How can a small protein grip a surface that mixes greasy side chains, exposed backbone and positive charges? Each calls for different chemistry, and any polar group taken out of water needs a new partner. Here the surface belongs to an HD domain-containing protein from Methanobacteriaceae, and the design is a 63-residue minibinder. All structures and binding effects are computed, not measured.

Target sequence: MENLARDDIDLKSHSTDRMKKRQIKVKWIYHCIISEKLGGILKQRSYRFRLYYPHPEKPHRYDLIIVVDIFHDLAKFINVVTTYEEEIECRVR

Starting binder, the first lead: GPPPIRLTPTPTPRGQYWYDVRSLPPYSTRELLLAALEQPDPPAANPDEPADPDDAARRRAAQ

Here is the predicted structure of the unmutated complex.
């Protein structure tokens, strides 16, 4: 029912190092999780999911992939493990 | 209570489960993730598989 907010999201320092290397903006992560329509979910294991969003700047060529651990009974619901860009043609590989 | 969200898994070549949520009613991201948590675990899940593609590539090179 309730929408997600920034306080629901833990953006770990390891993931921010990777974002810097890949030139992925923090505002894209928050925009996608909070405001964008989720395109697809890949369940990798019990709590780990690969979330597929249209890329905020290049939506016709790339997905923005946000890998998260979800802990519904802990302080932060969404724990961002890593993020990267992926060409739409590579989806679900 | 409200009706449960119906997620239909598509198995992937690596033994994971894909859910195309664009074909569903406009559920919130929170609702979709809670429903996904209740889905069965993939049977071929490798708990040691790195989440990041650079880490996965480095692990393969070290083998």
């Amino acid at each position: 029912m309730e929408n997600l907010a920034r306080d629901d999201i833990d953006l770990k320092s390891h993931s921010t190092d990777r974002m810097k290397k890949r030139q992925i903006k923090v505002k894209w992560i928050y925009h996608c999780i909070i405001s964008e329509k989720l395109g697809g979910i890949l369940k990798q294991r019990s709590y780990r999911f690969r979330l597929y969003y249209p890329h905020p700047e290049k939506p016709h060529r790339y997905d923005l992939i946000i890998v998260v651990d979800i802990f519904h009974d802990l302080a932060k619901f969404i724990n961002v493990v890593t993020t990267y860009e992926e060409e739409i043609e590579c989806r679900v590989r | 209570g409200p009706p449960p969200i119906r997620l239909t898994p598509t198995p992937t070549p690596r033994g994971q489960y894909w859910y195309d949520v664009r074909s569903l009613p406009p559920y919130s991201t929170r609702e979709l993730l809670l429903a996904a948590l209740e889905q069965p675990d993939p049977p071929a899940a490798n708990p040691d598989e790195p989440a990041d593609p650079d880490d996965a590539a480095r692990r393969r090179a070290a083998q």

Q: Binder D20 grazes target G39, while binder R30 contacts target E2, L4 and F77 and forms a salt bridge with D8. Should D20Y with R30V be considered a predicted gain-of-binding variant?

A: No, it loses predicted binding. Y20 still only grazes target G39, and V30 retains just target L4. Losing arginine's reach may contribute, but the substitutions cannot be separated.

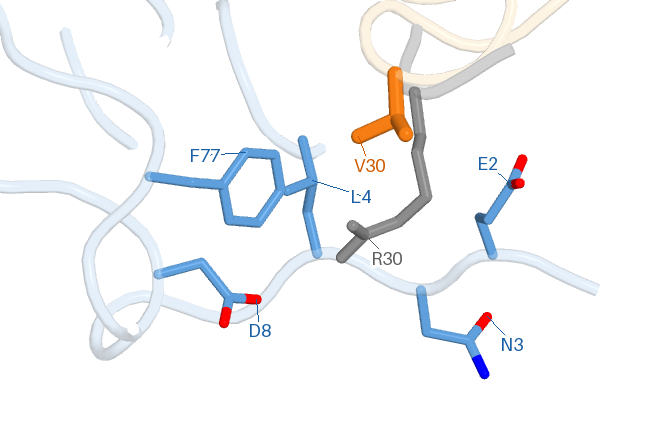
R30V beside target E2, L4, D8 and F77, with the old side chain gray, the new one orange and target residues blue. These views use one predicted model apiece and draw its polar contacts as dashes; the discussion ignores those that don't recur across predictions.

Q: Binder W18 lies against target G40, I41, L42, Y52, R91 and V92, and binder V21 against target L38, G39 and I41. Statement: W18V with V21N would impair modelled recognition. True?

A: True, modelled recognition is greatly impaired. V18 only skims target I41 and L42, although N21 hydrogen-bonds to the target backbone at L38 and G39. Those bonds probably cannot repay the lost nonpolar packing.

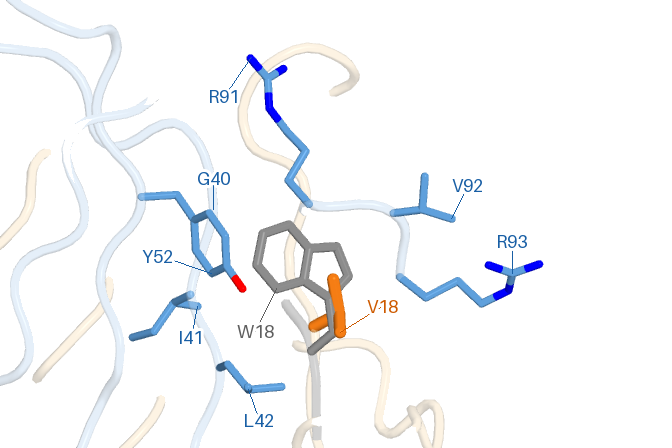
W18V among target G40, I41, L42, Y52, R91 and V92.

Q: Binder R14 brushes target R93, and binder V21 rests on target L38, G39 and I41. Might R14N with V21E make this a weaker binder in the model?

A: Yes, a weaker one is predicted. N14 has no stable partner, and E21 holds only target G39, through packing and a backbone hydrogen bond. A carboxylate probably suits this nonpolar patch poorly.

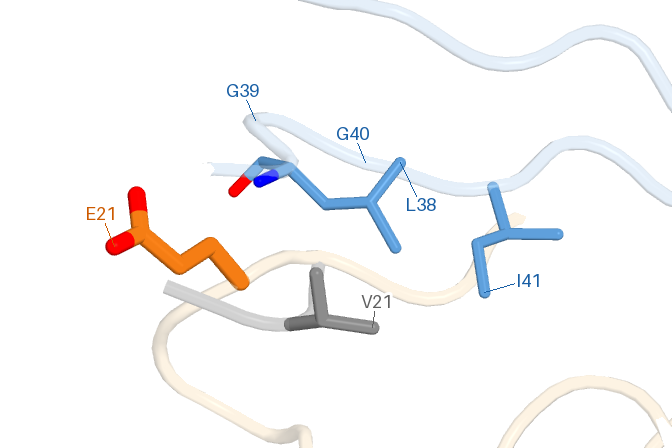
V21E beside target L38, G39, G40 and I41.

Q: Binder P40 lightly touches target K43, and binder P53 sits against target Y84. What does P40L with P53E do to predicted binding?

A: It impairs predicted binding. L40 remains marginal, E53 leaves target Y84, and binder D54 loses its salt bridge to target K21. Removing the prolines may also loosen the backbone that positions these groups.

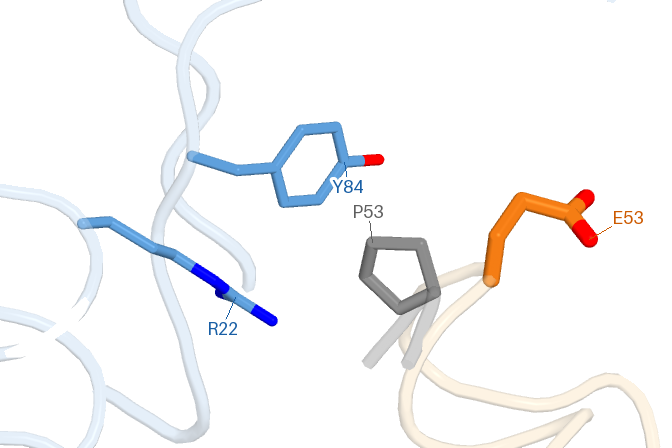
P53E near target R22 and Y84.

Q: Binder Y17 pairs backbone to backbone with target K43, which binder P40 grazes. Should Y17L with P40Y be expected to gain binding?

A: No, it is expected to lose binding. L17 keeps the backbone bond and Y40 stays peripheral, so the local contacts do not explain the loss. Proline removal, shared with the previous variant, is one suspect.

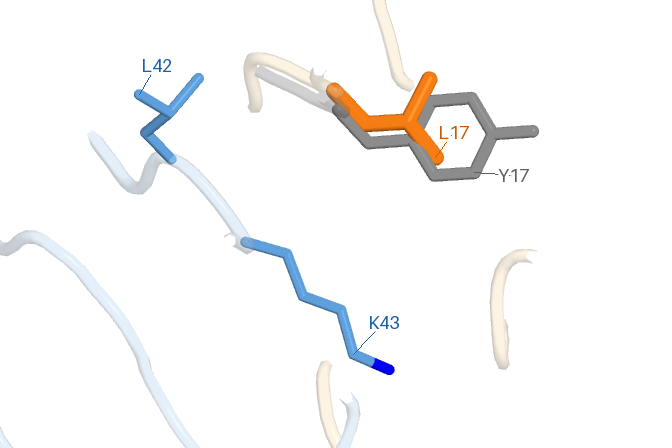
Y17L beside target L42 and K43.

Q: Binder L37 contacts target Y47, F49, I70 and H72, and its backbone bonds to target K43. Binder A51 touches target R48. Statement: L37Y with A51L would impair predicted recognition. True?

A: Not true; predicted recognition stays about steady, and the current lead is kept. Y37 retains target K43 and F49, while L51 meets target Q44 and R45 and bonds through its backbone to R50. Gains at one position may offset losses at the other.

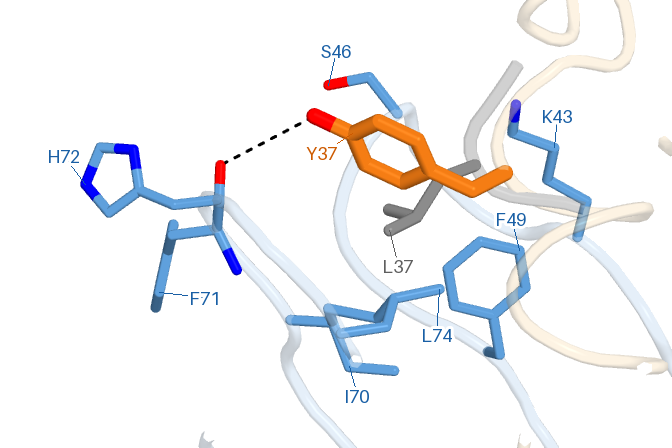
L37Y among target K43, F49, I70 and H72.

Q: Binder R30 engages target E2, L4, D8 and F77, and binder D55 forms a salt bridge with target R18. Would R30N with D55Q give a weaker binder in the model?

A: Not weaker, just about equivalent in the model, so neither is adopted. N30 keeps only target L4, and Q55 scarcely reaches target R18. The lost salt bridges appear dispensable, suggesting that the earlier R30V variant suffers from valine itself or from D20Y.

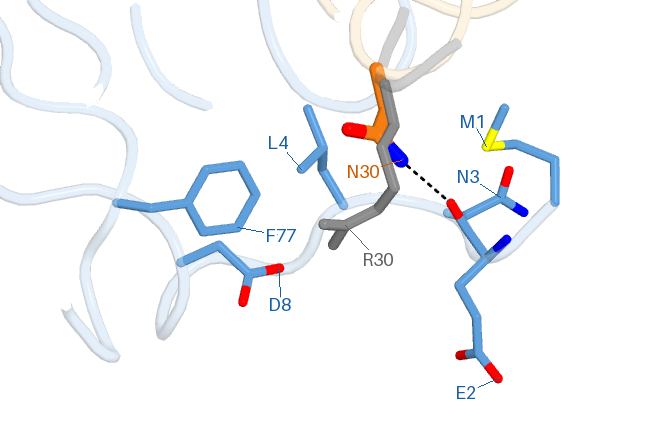
R30N near target E2, L4, D8 and F77.

Q: Binder W18 spans target G40 to L42, Y52, R91 and V92, and binder L34 leans on target F77. How does W18I with L34D affect computed binding?

A: It impairs computed binding. I18 retains only target L42, Y52 and V92, and D34 merely brushes target H72. Reduced coverage at 18 and a charge replacing leucine at 34 are both plausible costs.

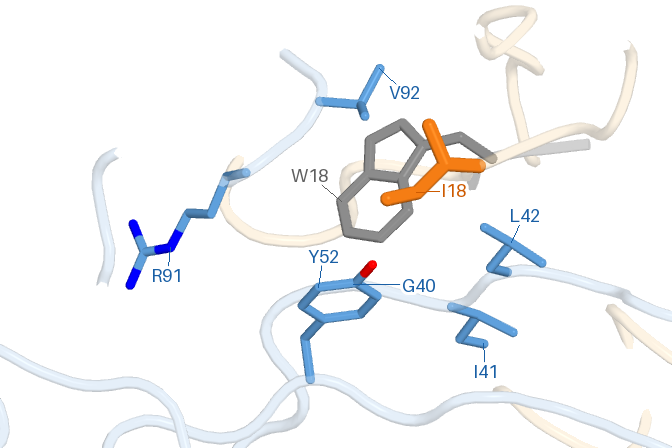
W18I among target G40, I41, L42, Y52, R91 and V92.

Q: Binder Y17 shares a backbone hydrogen bond with target K43, while binder L24 has no lasting contact. Should Y17E with L24F count as a predicted gain of binding?

A: No, predicted binding is roughly neutral, and the current lead stands. E17 only skims target I41, L42 and K43, and F24 finds no partner. The tyrosine ring seems unnecessary.

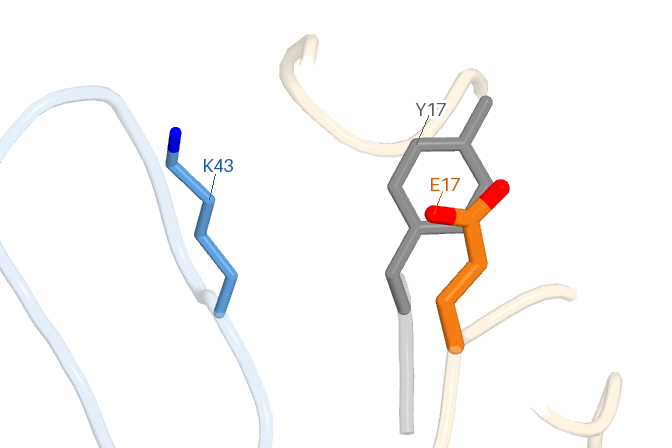
Y17E beside target K43.

Q: Binder A36 nestles against target I41 and F49, with its backbone bonded to target K43. Binder A51 touches target R48. Statement: A36V with A51D would impair modelled recognition. True?

A: True, modelled recognition is impaired. D51 gains a salt bridge with target R48, but V36 keeps only target F49. Branched valine may fit badly where the helix approaches the target closely.

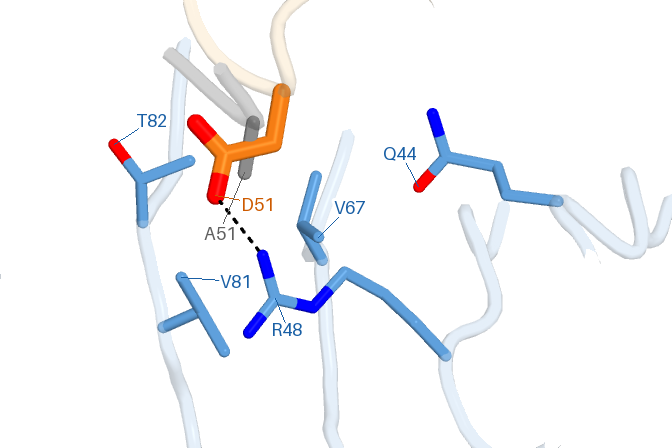
A51D among target Q44, R48, V67 and V81.

Q: Binder T10 has no stable contact, and binder Y17 pairs with the backbone of target K43. Might T10R with Y17T make a weaker binder, as predicted?

A: Not weaker; it is predicted to be stronger, in fact, and becomes the current lead. R10 lies against target R93 and hydrogen-bonds to the backbone of V92 and R93, while T17 preserves the strand pairing. Arginine's reach and threonine's preference for strands could both help.

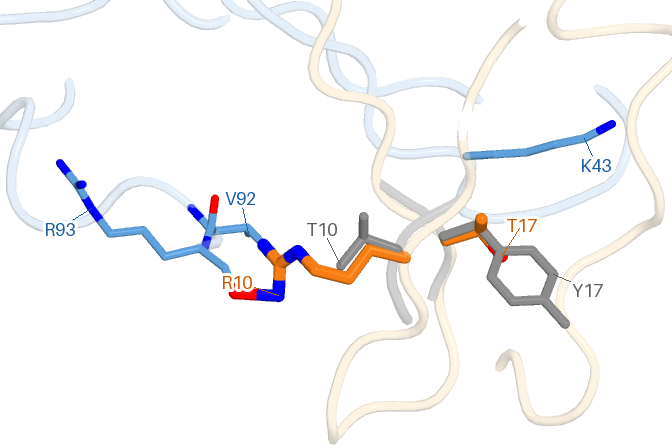
Y17T and T10R with target K43, V92 and R93.

Q: Binder P40 grazes target K43. Binder D52 forms salt bridges with target R18 and R22 and hydrogen-bonds to target T82. What does P40I with D52M do to predicted binding?

A: It impairs predicted binding, and the binder shifts on the target. I40 has no lasting contact, and M52 settles against target F71. Losing a charged anchor is a likely cause, though proline removal may contribute again.

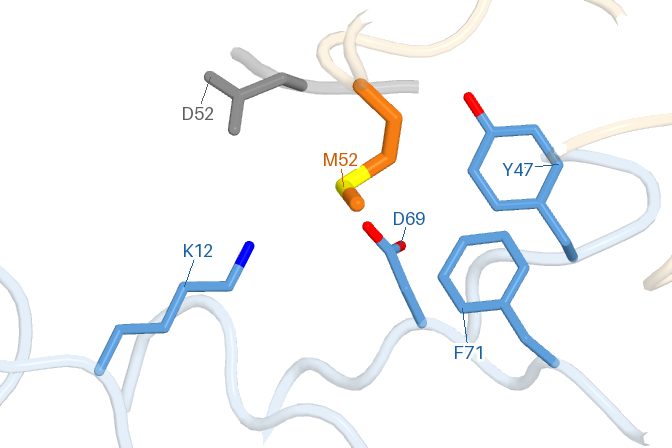
D52M near target K12, Y47, D69 and F71, with the old binder laid onto the new pose.

Q: Binder Y19 rests on target I41 and pairs with its backbone, while binder D20 brushes target G39. Should Y19F with D20H be considered a gain in modelled binding?

A: No, it loses modelled binding. F19 keeps target I41 and adds K43, but H20 has no stable partner. Neighbouring binder V21 loses the backbone bond it makes to target G39 in the current lead, so the strand's end may be disturbed.

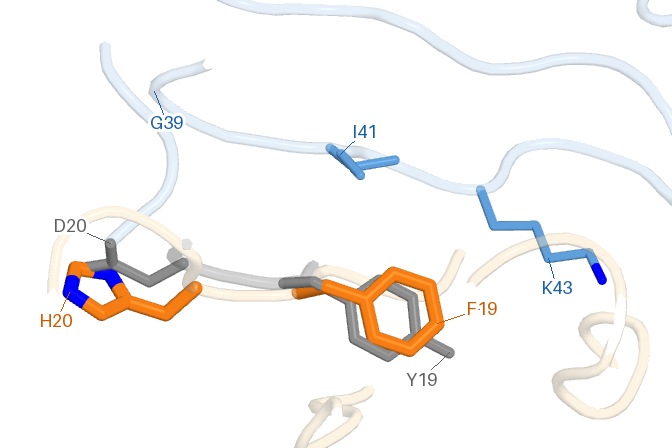
Y19F and D20H beside target G39, I41 and K43.

Q: The backbone of binder Q39 bonds to target K43, and binder A44 makes no lasting contact. Statement: Q39E with A44G would impair predicted recognition. True?

A: Not true; predicted recognition improves, and both substitutions join the current lead. E39 keeps the same bond and G44 has no partner, so their contacts do not explain the gain. Added negative charge near a lysine, or glycine's freedom in the loop, might help.

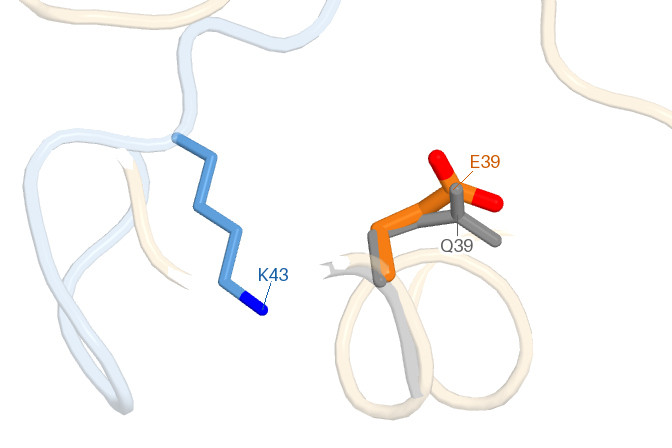
Q39E beside target K43.

Q: Binder V21 contacts target L38 and G39 and pairs with the G39 backbone. Binder E39 bonds through its backbone to target K43. Would V21H with E39D be expected to make a weaker binder?

A: Yes, a far weaker one is predicted. D39 keeps its bond, but H21 only grazes target K37. The bulkier, more polar ring probably cannot occupy valine's place, consistent with the other variants at 21.

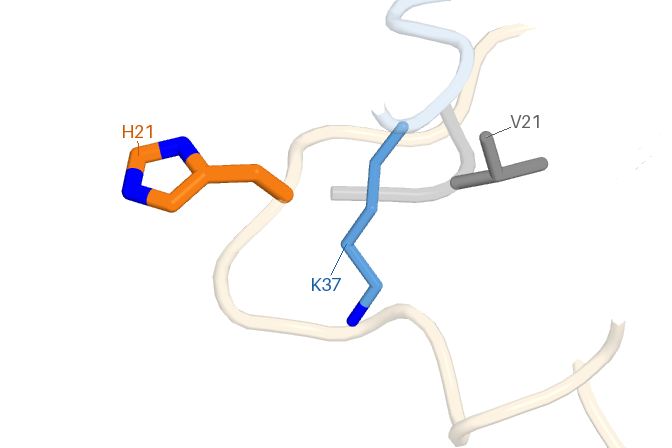
V21H near target K37, with the old binder laid onto the new pose.

Q: Binder A51 touches target R48, and binder D54 forms a salt bridge with target R22. How does A51Q with D54E affect computed binding?

A: It enhances computed binding, and this variant becomes the current lead. Q51 hydrogen-bonds to target Q44 and lies against R48, V67 and V81. E54 forms salt bridges with target R18, K21 and R22. Both longer side chains seem to benefit from their reach, though neither is tested alone.

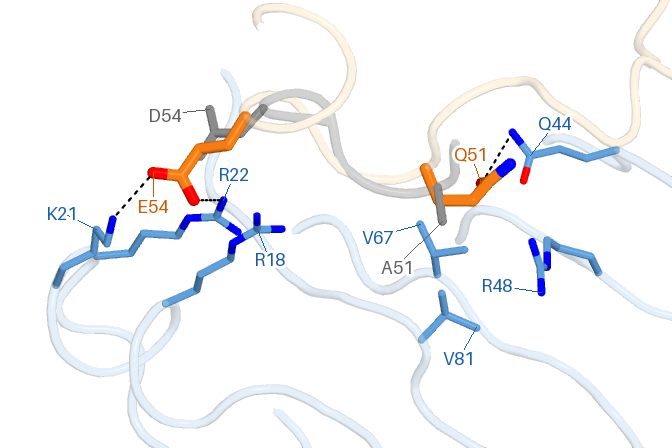
A51Q and D54E among target R18, K21, R22, Q44, R48, V67 and V81.

Q: Binder T29 rests on target I33 and hydrogen-bonds to its backbone and to target Y53. Binder E54 pairs with target R18, K21 and R22. Should T29K with E54D be considered a predicted gain-of-binding variant?

A: No, predicted binding falls sharply. K29 touches target L4 and L38 and bonds to the backbone of C32, I33 and E36, but loses Y53. D54 loses target R18, and binder V21 releases target G39. Lysine may displace nearby packing while the shorter acid gives up reach.

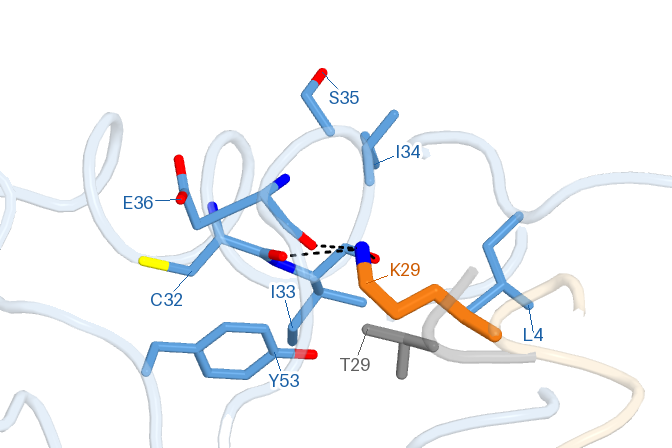
T29K among target L4, C32, I33, E36 and Y53.

Q: Binder P13 brushes target R93. Binder A36 sits against target F49, with its backbone bonded to target K43. Statement: P13K with A36S would impair modelled recognition. True?

A: True, modelled recognition is impaired. K13 has no stable contact and S36 keeps alanine's partners, so local contacts explain little. A hydroxyl beside a nonpolar ring, or a looser loop without proline, may be responsible.

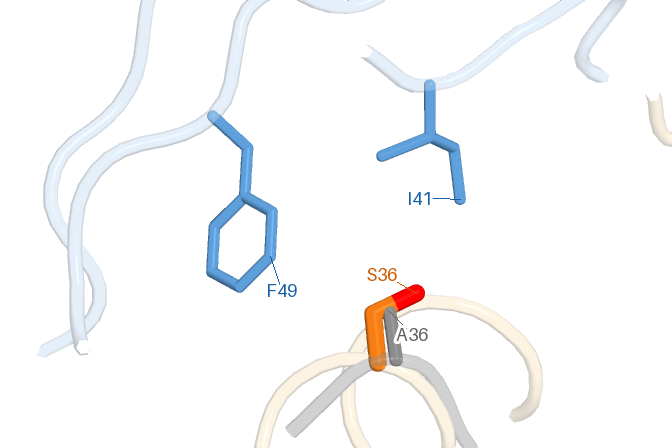
A36S beside target I41 and F49.

The best design overall carries T10R, Y17T, Q39E, A44G, A51Q and D54E. It is predicted to bind far better than the start, with a confidently modelled interface.

Final binder: GPPPIRLTPRPTPRGQTWYDVRSLPPYSTRELLLAALEEPDPPGANPDEPQDPEDAARRRAAQ

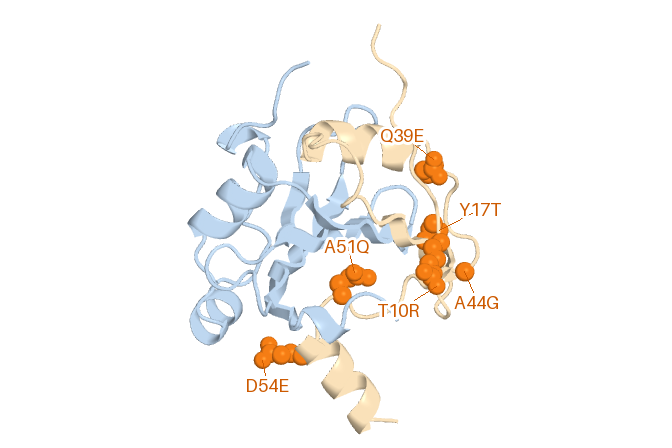
The final complex, with the target pale blue, the binder pale orange and side chains that differ from the start as orange spheres.

The predictions favor a binder strand that pairs with the target backbone at K43, I41 and G39, with a broad aromatic side chain at binder position 18 and a compact nonpolar one at 21. Position 17 works through its backbone and accepts threonine. Along the first binder helix, they favor T29 near target I33 and Y53, and a small A36 with neighbouring leucines against target F49.

The target's basic patch of R18, K21 and R22 is best matched in the models by binder acids D52 and E54, while binder Q51 supplies both packing and a hydrogen bond nearby. Binder E39 and D41 place further negative charge around target K43. Binder R10 and G44 accompany gains, though neither is a steady contact in the final model.

Because substitutions come in pairs, these preferences remain inferences. The predictions argue against shrinking binder W18, making V21 polar, putting lysine at 29, enlarging A36, removing the charge at 52 or replacing P40. They also caution that new hydrogen bonds and salt bridges need not compensate for lost packing.